Scientist: The target is an Ig-like domain-containing protein from Gammaproteobacteria: MNNHATRYGLWVLALSALSQPAQASTWQICRMDVRITEVVKRPYPQLQAQILKITPASATVECPEVGTTLTFTPETTDYQAPLPRRQWPGKGQSVRVDYRYLDGICKGDGNDYACRIKHYPLVDR

The starting binder is a nanobody, numbered sequentially rather than by an antibody scheme: QVQLVETGGGLVQPGGSLRLSCTASGFTLSARTTTWYRQAPGKQRELVAVIYFRGGSTNYTDSVRGRFTISRDNTKNMVYLQMNSLKPEDTAVYYCNVRFLDSWGQGTQVTVSS

Predicted starting complex, target first:
């Protein structure tokens, strides 16, 4: 048996991995240190912040650029609910946001359209 | 100010080809995931093709796969959509956009009609 038969065995395993069920989209996570610059009231209350530092969760995660303005509704650390207004950071405060998003193609009525799920949990609160 | 400009649209017969161009001012397209969208009258804006910021891998909506090709030219700071085997249902205004940008250009009209 030569080395080519062994390499074909490895390729069979790779093909078996390709036969696995379609993987769900993986959360893209950008850890952002931001400074709150304003509470925007219209059309509904949101925080506006400047991004001071970004750490992607991995090298393949695309993140916004430092210095970019972020407008968001802050969420609990588990991103299951909006943060109560009394717990919102104030103008001038720096906080950490674990920005997470999933981009995808949604299907409906025979059309594909772009969709994004995104969350802005505050961490170390 | 960040701006996106779409060009290259026009009137073309079914089975024809067009190449759309996306240029940006104020940032580098090669560093950002860029997506082509289209919107026909009375319909939602839909994704057509994406080119990812690293490695340049691509993806397409099913209705254009095999007919359209998204590509990037880093030396010109441009992203392209090569559209072949055009069909009347491809008639739409085509927009490019980059990940994390909240604004849109004016788009470029593509009309496929005999």
């Amino acid at each position: 048996m030569n080395n080519h038969a062994t390499r074909y065995g490895l390729w069979v395993l790779a093909l078996s991995a390709l036969s696995q069920p379609a993987q769900a989209s993986t959360w893209q996570i950008c850890r952002m240190d931001v400074r709150i610059t304003e509470v925007v009231k219209r059309p509904y209350p949101q925080l506006q912040a400047q991004i001071l530092k970004i750490t992607p969760a991995s090298a393949t995660v695309e993140c916004p650029e430092v210095g970019t303005t972020l407008t968001f509704t802050p969420e609990t650390t588990d991103y299951q609910a909006p943060l109560p207004r009394r717990q919102w950071p104030g103008k001038g405060q720096s906080v950490r946001v674990d920005y997470r998003y999933l981009d995808g193609i949604c299907k409906g009525d025979g059309n594909d359209y772009a969709c994004r799920i995104k969350h802005y949990p505050l961490v170390d609160r | 100010q960040v701006q996106l400009v779409e060009t290259g649209g026009g009137l073309v017969q079914p089975g024809g080809s067009l190449r759309l161009s996306c240029t940006a001012s104020g940032f580098t397209l090669s560093a950002r995931t860029t997506t082509w969208y289209r919107q026909a009258p009375g319909k939602q804006r839909e994704l057509v093709a994406v080119i990812y910021f690293r490695g340049g891998s691509t993806n397409y909506t099913d209705s254009v796969r095999g007919r359209f090709t998204i590509s990037r030219d880093n030396t010109k700071n441009m992203v392209y959509l090569q559209m072949n085997s055009l069909k009347p249902e491809d008639t739409a205004v085509y927009y490019c956009n980059v990940r994390f940008l909240d604004s849109w250009g004016q788009g470029t009209q593509v009309t496929v009609s005999s």

Where does it sit?

Colleague: On the target's loop from A59 to E65 and on strands that include Y99, Y101, D103, I105, D112, A114 and R116. The structures, and every verdict on whether binding rises, falls or holds, are computed rather than measured.

Scientist: R32K with F53I: good idea or bad idea for binding?

Colleague: Bad idea; predicted binding drops sharply. Binder R32, in CDR1, forms a salt bridge with target E62, while F53, in CDR2, rests against target T60, V61 and E62. The mutant has no reliable placement. Lysine keeps the charge and isoleucine stays hydrophobic, so reach or shape may matter.

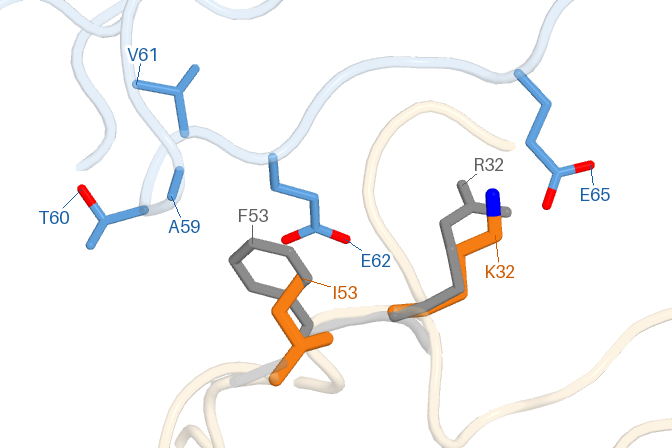
F53I and R32K near target T60, V61, E62 and E65, with old side chains gray, new ones orange and target residues blue. Here and below, any dashes link polar atoms that lie close in one sampled model; a bond that most other predictions lack is treated as absent in the text.

Scientist: How do A31E, R32L and R99H alter the interaction?

Colleague: It is greatly diminished in the prediction, with no convincing complex. Binder R99, in CDR3, forms salt bridges with target E62 and D103. These changes replace both arginines that pair with E62 and put an acid at binder position 31, which grazes it. That probably suits an acidic patch poorly.

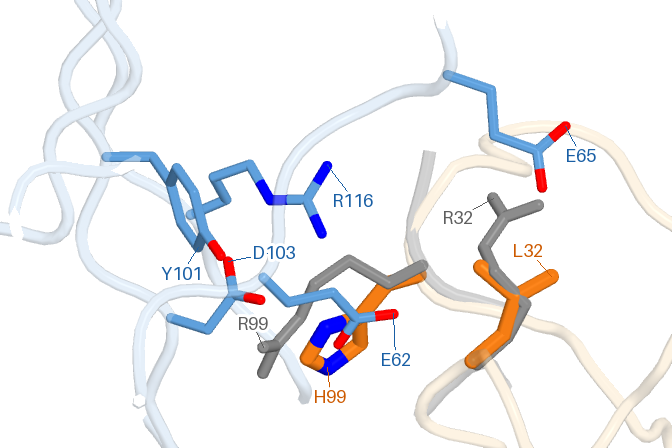
R99H and R32L near target E62, E65 and D103.

Scientist: Should I expect F53W and R99G to boost binding?

Colleague: No, expect a steep decline, and no dependable pose. Glycine cannot replace the salt bridges of binder R99, and tryptophan may be too bulky where F53 meets the target loop. Either could be responsible.

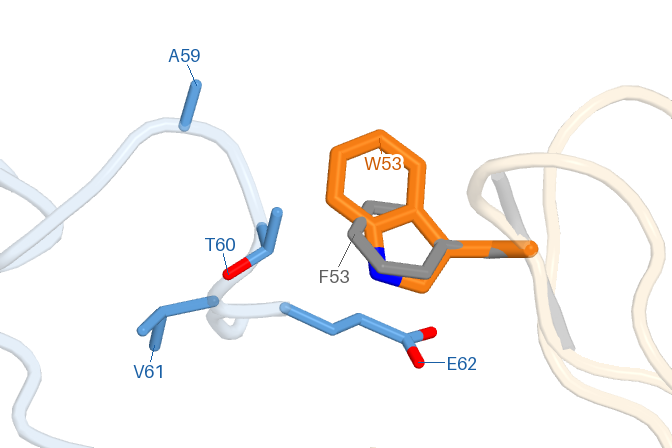
F53W beside target A59 to E62.

Scientist: Will the target be bound less tightly after F53I and R99Q?

Colleague: Yes, far less tightly, by prediction, and the binder finds no clear position. Glutamine can hydrogen-bond but offers target E62 and D103 no positive charge. The binder also loses its ring at 53, so the effects can't be separated.

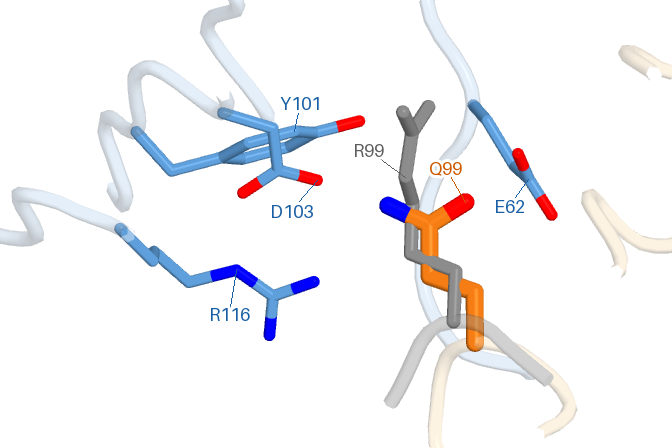
R99Q near target E62, Y101, D103 and R116.

Scientist: Do F27N and R54K weaken or strengthen binding?

Colleague: They strengthen it in the model, and this mutant becomes the working design. Binder position 27, in CDR1, makes no lasting contact either way. In CDR2, K54 hydrogen-bonds to the backbone of target A59, as arginine did. Elsewhere, binder E46 now lies against target N111, and binder R99 against target D103, so the gain may come from subtly better seating.

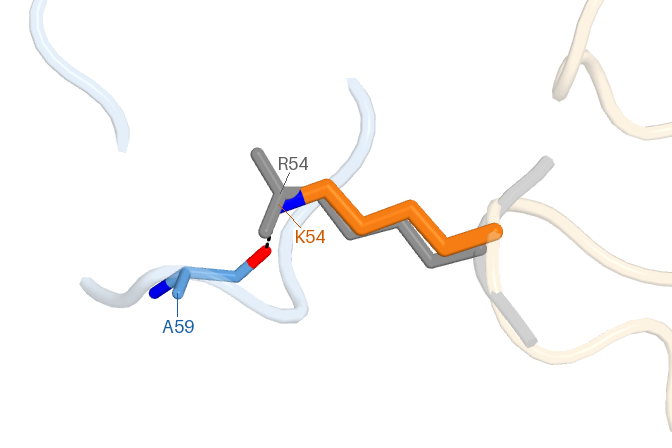
R54K beside target A59.

Scientist: Suppose S57K, N59W and D102N were present. Would this be a poorer binder?

Colleague: No, a better one is predicted, and all three join the working design. In CDR2, N59 leans on target I105; tryptophan's broad ring covers both I105 and D112, although binder L47 loses touch with target A114. Binder positions 57 and 102 have no steady partners before or after. The wider packing could help, as could a more positive charge near an acidic site, but neither is isolated.

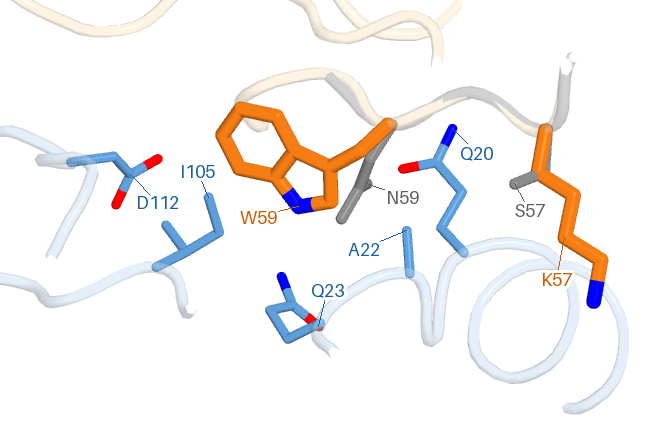
N59W and S57K with target Q20, A22, Q23, I105 and D112.

Scientist: G56F with L101S: good idea or bad?

Colleague: Good idea; predicted affinity rises, and the working design takes both. Neither binder position, 56 in CDR2 or 101 in CDR3, holds a contact before or after. Binder L47 regains target A114, but the contacts otherwise leave the gain unexplained.

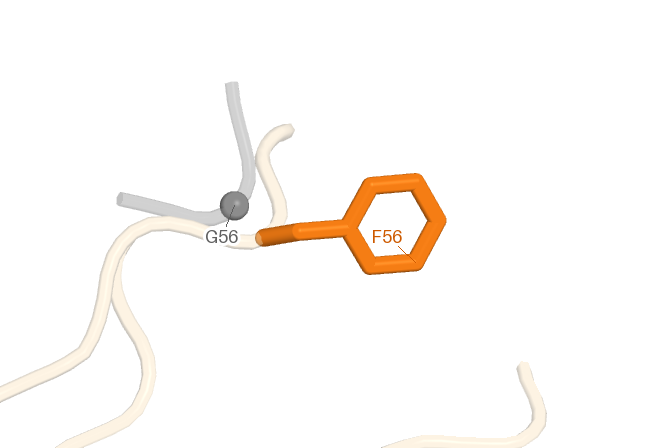
G56F, with no target residue near enough to draw.

Scientist: What do T33S and F53Y do to the interaction?

Colleague: They diminish it greatly in the prediction. Yet in CDR1, S33 keeps threonine's hydrogen bonding to target E62, including through the backbone, and binder Y53 covers target T60, V61 and E62 as phenylalanine did. Losing a methyl or adding a hydroxyl may spoil a close fit, but the contacts don't show why.

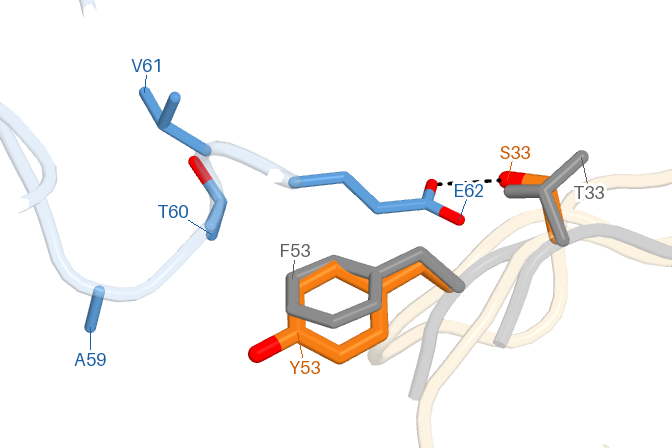
F53Y and T33S beside target A59 to E62.

Scientist: Should I expect a boost from T33S and Y52L?

Colleague: No, a large decline is expected, with no trustworthy pose. Binder Y52, in CDR2, only brushes target I105, though its ring might support the loop. T33S recurs, which casts suspicion on serine without proving anything.

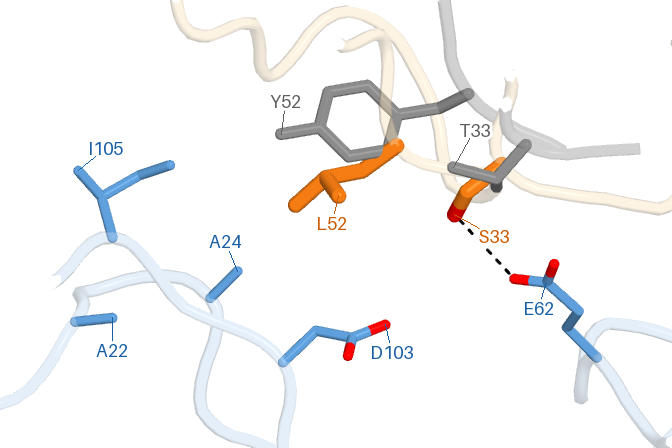
T33S and Y52L near target E62, D103 and I105.

Scientist: Is the target held less tightly after T33V, F53I and K57F?

Colleague: Yes, much less tightly in the model, which settles on no arrangement. Valine has the shape of binder T33 but no hydroxyl to offer target E62. The binder also gives up its ring at 53 and a charge at 57, a position with no regular partner.

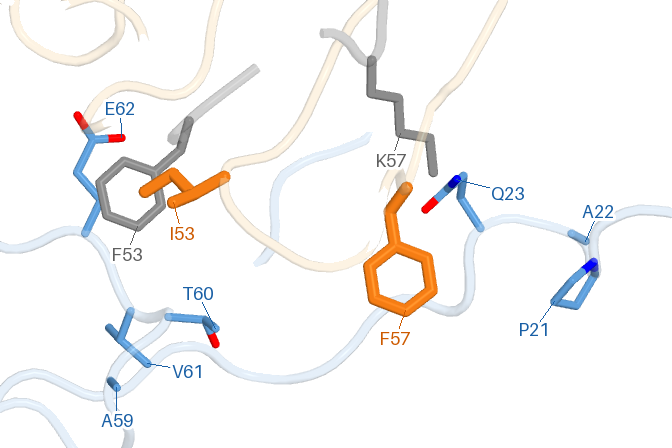
F53I and K57F with target P21 to Q23 and A59 to E62.

Scientist: Do T28I and T33I weaken or strengthen binding?

Colleague: They weaken it severely, by prediction, leaving the placement uncertain. Binder T28, in CDR1, just skims target E65, whereas T33 hydrogen-bonds to target E62. Putting a greasy side chain against that carboxylate seems the likelier problem.

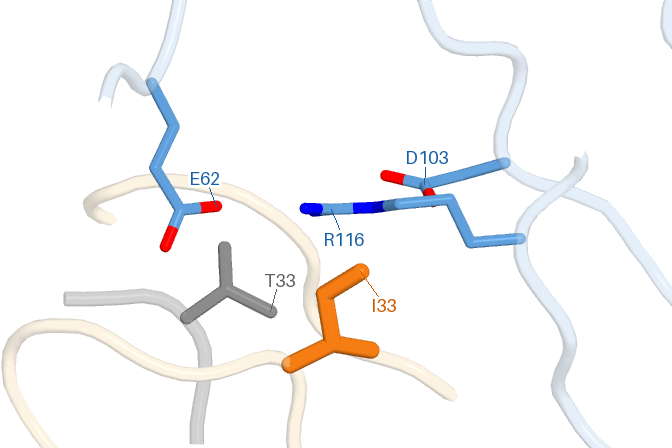
T33I near target E62, D103 and R116.

Scientist: With T28Y, W59F and F100K, would it be a poorer binder?

Colleague: Yes, predicted to be far poorer, with no credible pose. Binder F100, in CDR3, nestles among target E62, C63, P64, Y99, Y101 and R116. Lysine would trade that aromatic packing for a positive charge near R116. The smaller ring at binder 59 and larger one at 28 could also contribute.

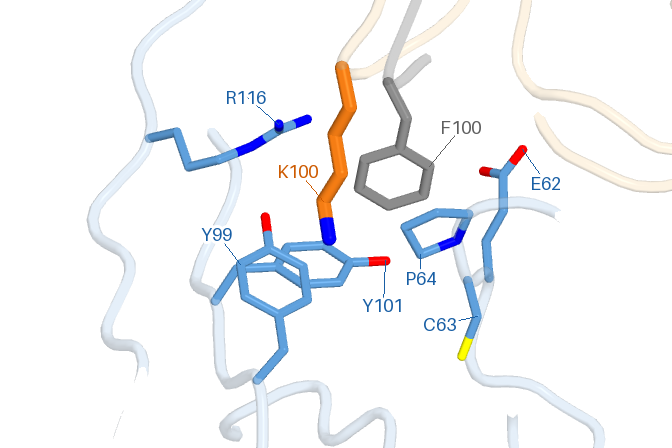
F100K among target E62, C63, P64, Y99, Y101 and R116.

Scientist: T28V and F100V: good idea or bad?

Colleague: Bad; computed binding falls steeply, and no firm pose emerges. Binder position 28 is peripheral, so I suspect 100. Valine is hydrophobic but probably too short to span target P64 and the tyrosines.

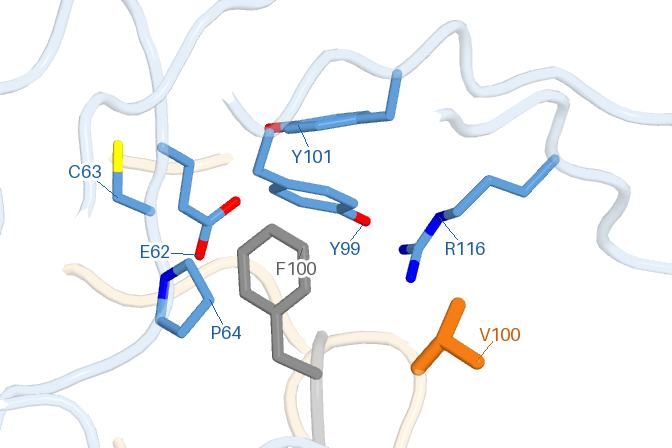
F100V near target P64, Y99 and Y101.

Scientist: How do R32Y and W59I affect the interaction?

Colleague: It is predicted to be much diminished, with no well-defined complex. In the working design, binder R32 pairs with target E65 rather than E62, and tyrosine cannot supply that salt bridge. Isoleucine also offers less surface than binder W59 to target I105 and D112.

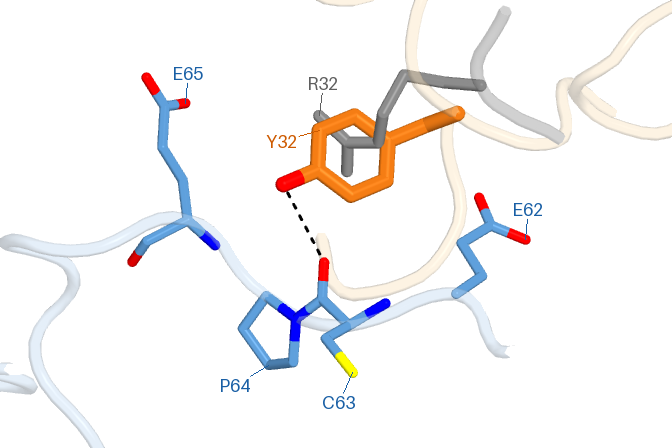
R32Y beside target E62 to E65.

Scientist: Should K57R and R99S boost binding?

Colleague: No, expect a large decline. Binder S99 hydrogen-bonds to target E62, but the salt bridges to E62 and D103 disappear, and binder R57 merely grazes target Q20. The pose shifts: binder Y37 gains contact with target Y113 and A114, and binder F100 with target D103, while binder E46, L47 and W59 lose contacts at target N111 and D112. A hydrogen bond seems a poor substitute for the charge pairing.

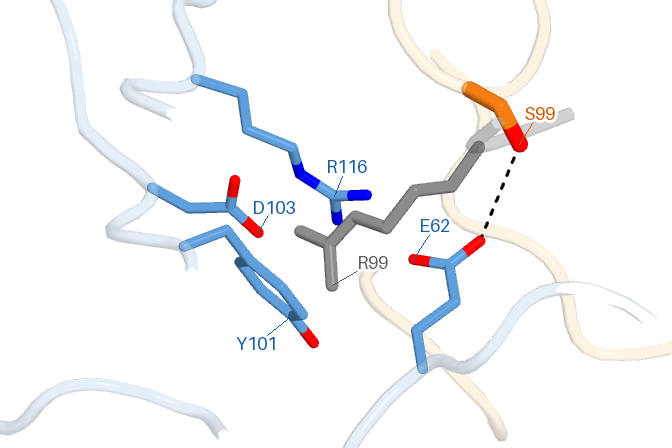
R99S near target E62, Y101, D103 and R116.

Scientist: Will binding be less tight after F53R and N102G?

Colleague: Yes, predicted to be far less tight, with no secure placement. Binder position 102 has no steady contact, which points toward 53. Target E62 is nearby, but a flexible, charged arginine probably cannot reproduce the ring's fit over target T60 and V61.

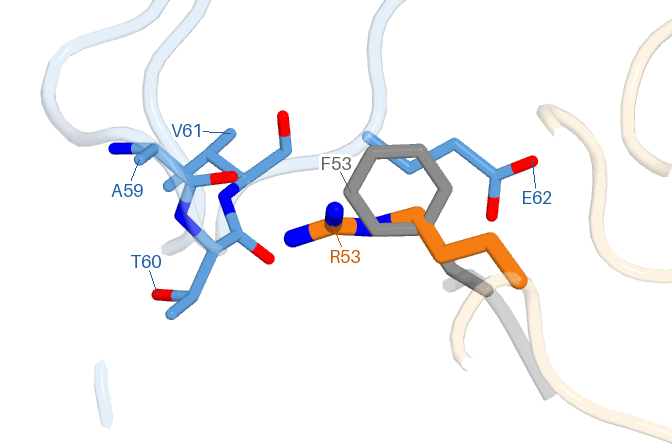
F53R beside target A59 to E62.

Scientist: Do F53A, W59F and F100D weaken or strengthen binding?

Colleague: They weaken it drastically in the model, and no pose is convincing. The binder loses the rings at 53 and 100 that grip the target loop, shrinks the one at 59, and brings an acid near target E62. Any of these could hurt.

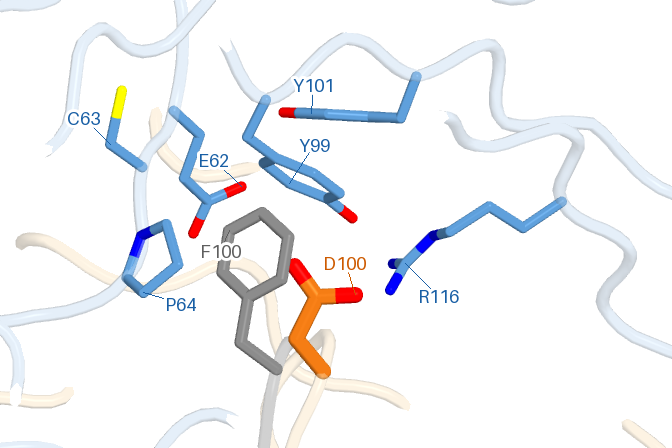
F100D among target E62, P64, Y99, Y101 and R116.

Scientist: Suppose Y52F and K54R were present. A poorer binder?

Colleague: Yes, a much poorer one is predicted. Binder position 52 loses its faint touch on target I105, while the restored R54 still hydrogen-bonds to the backbone of target A59. Such small differences don't account for the drop.

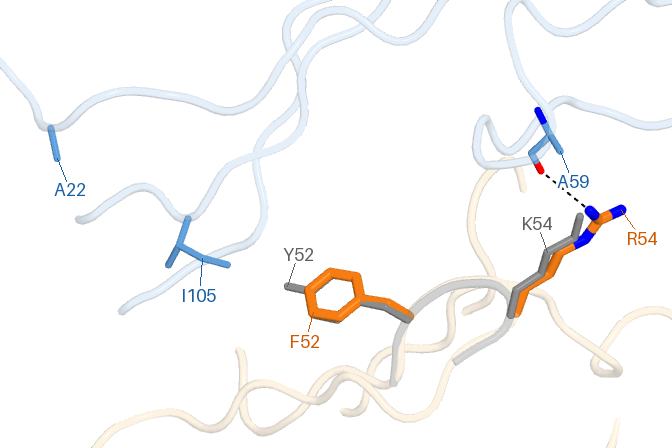
K54R and Y52F with target A22, A59 and I105.

Scientist: Which design comes out best overall?

Colleague: The working design, carrying F27N, R54K, G56F, S57K, N59W, L101S and D102N. Its predicted binding is far better than the start's, and its interface is modelled with confidence: QVQLVETGGGLVQPGGSLRLSCTASGNTLSARTTTWYRQAPGKQRELVAVIYFKGFKTWYTDSVRGRFTISRDNTKNMVYLQMNSLKPEDTAVYYCNVRFSNSWGQGTQVTVSS

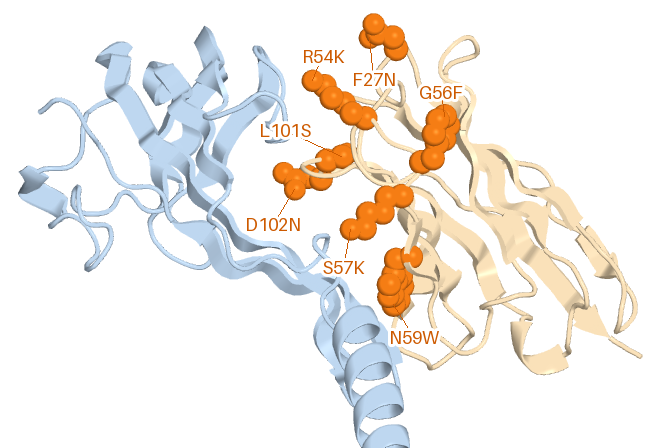
The final complex, with the target pale blue, the binder pale orange and side chains that differ from the start as orange spheres.

Scientist: So what does this target want from a binder?

Colleague: The predictions favor positive and polar groups against its acids: binder R99 for target E62 and D103, binder R32 for target E65, and binder T33 hydrogen-bonding to E62. They favor phenylalanine at binder 53, over target T60 to E62, and at binder 100, against target P64, Y99 and Y101. Binder K54 reaches the backbone of target A59, and binder W59 covers target I105 and D112, with framework residues E46, L47 and T61 holding the target's N111 to A114 stretch.

Every mutant changing binder 32, 33, 52, 53, 99 or 100 is predicted to fare far worse, even with conservative swaps, though all carry several changes, so individual blame is uncertain. Avoid removing those charges, rings or the threonine hydroxyl. The predicted gains come from keeping that core and varying its surroundings.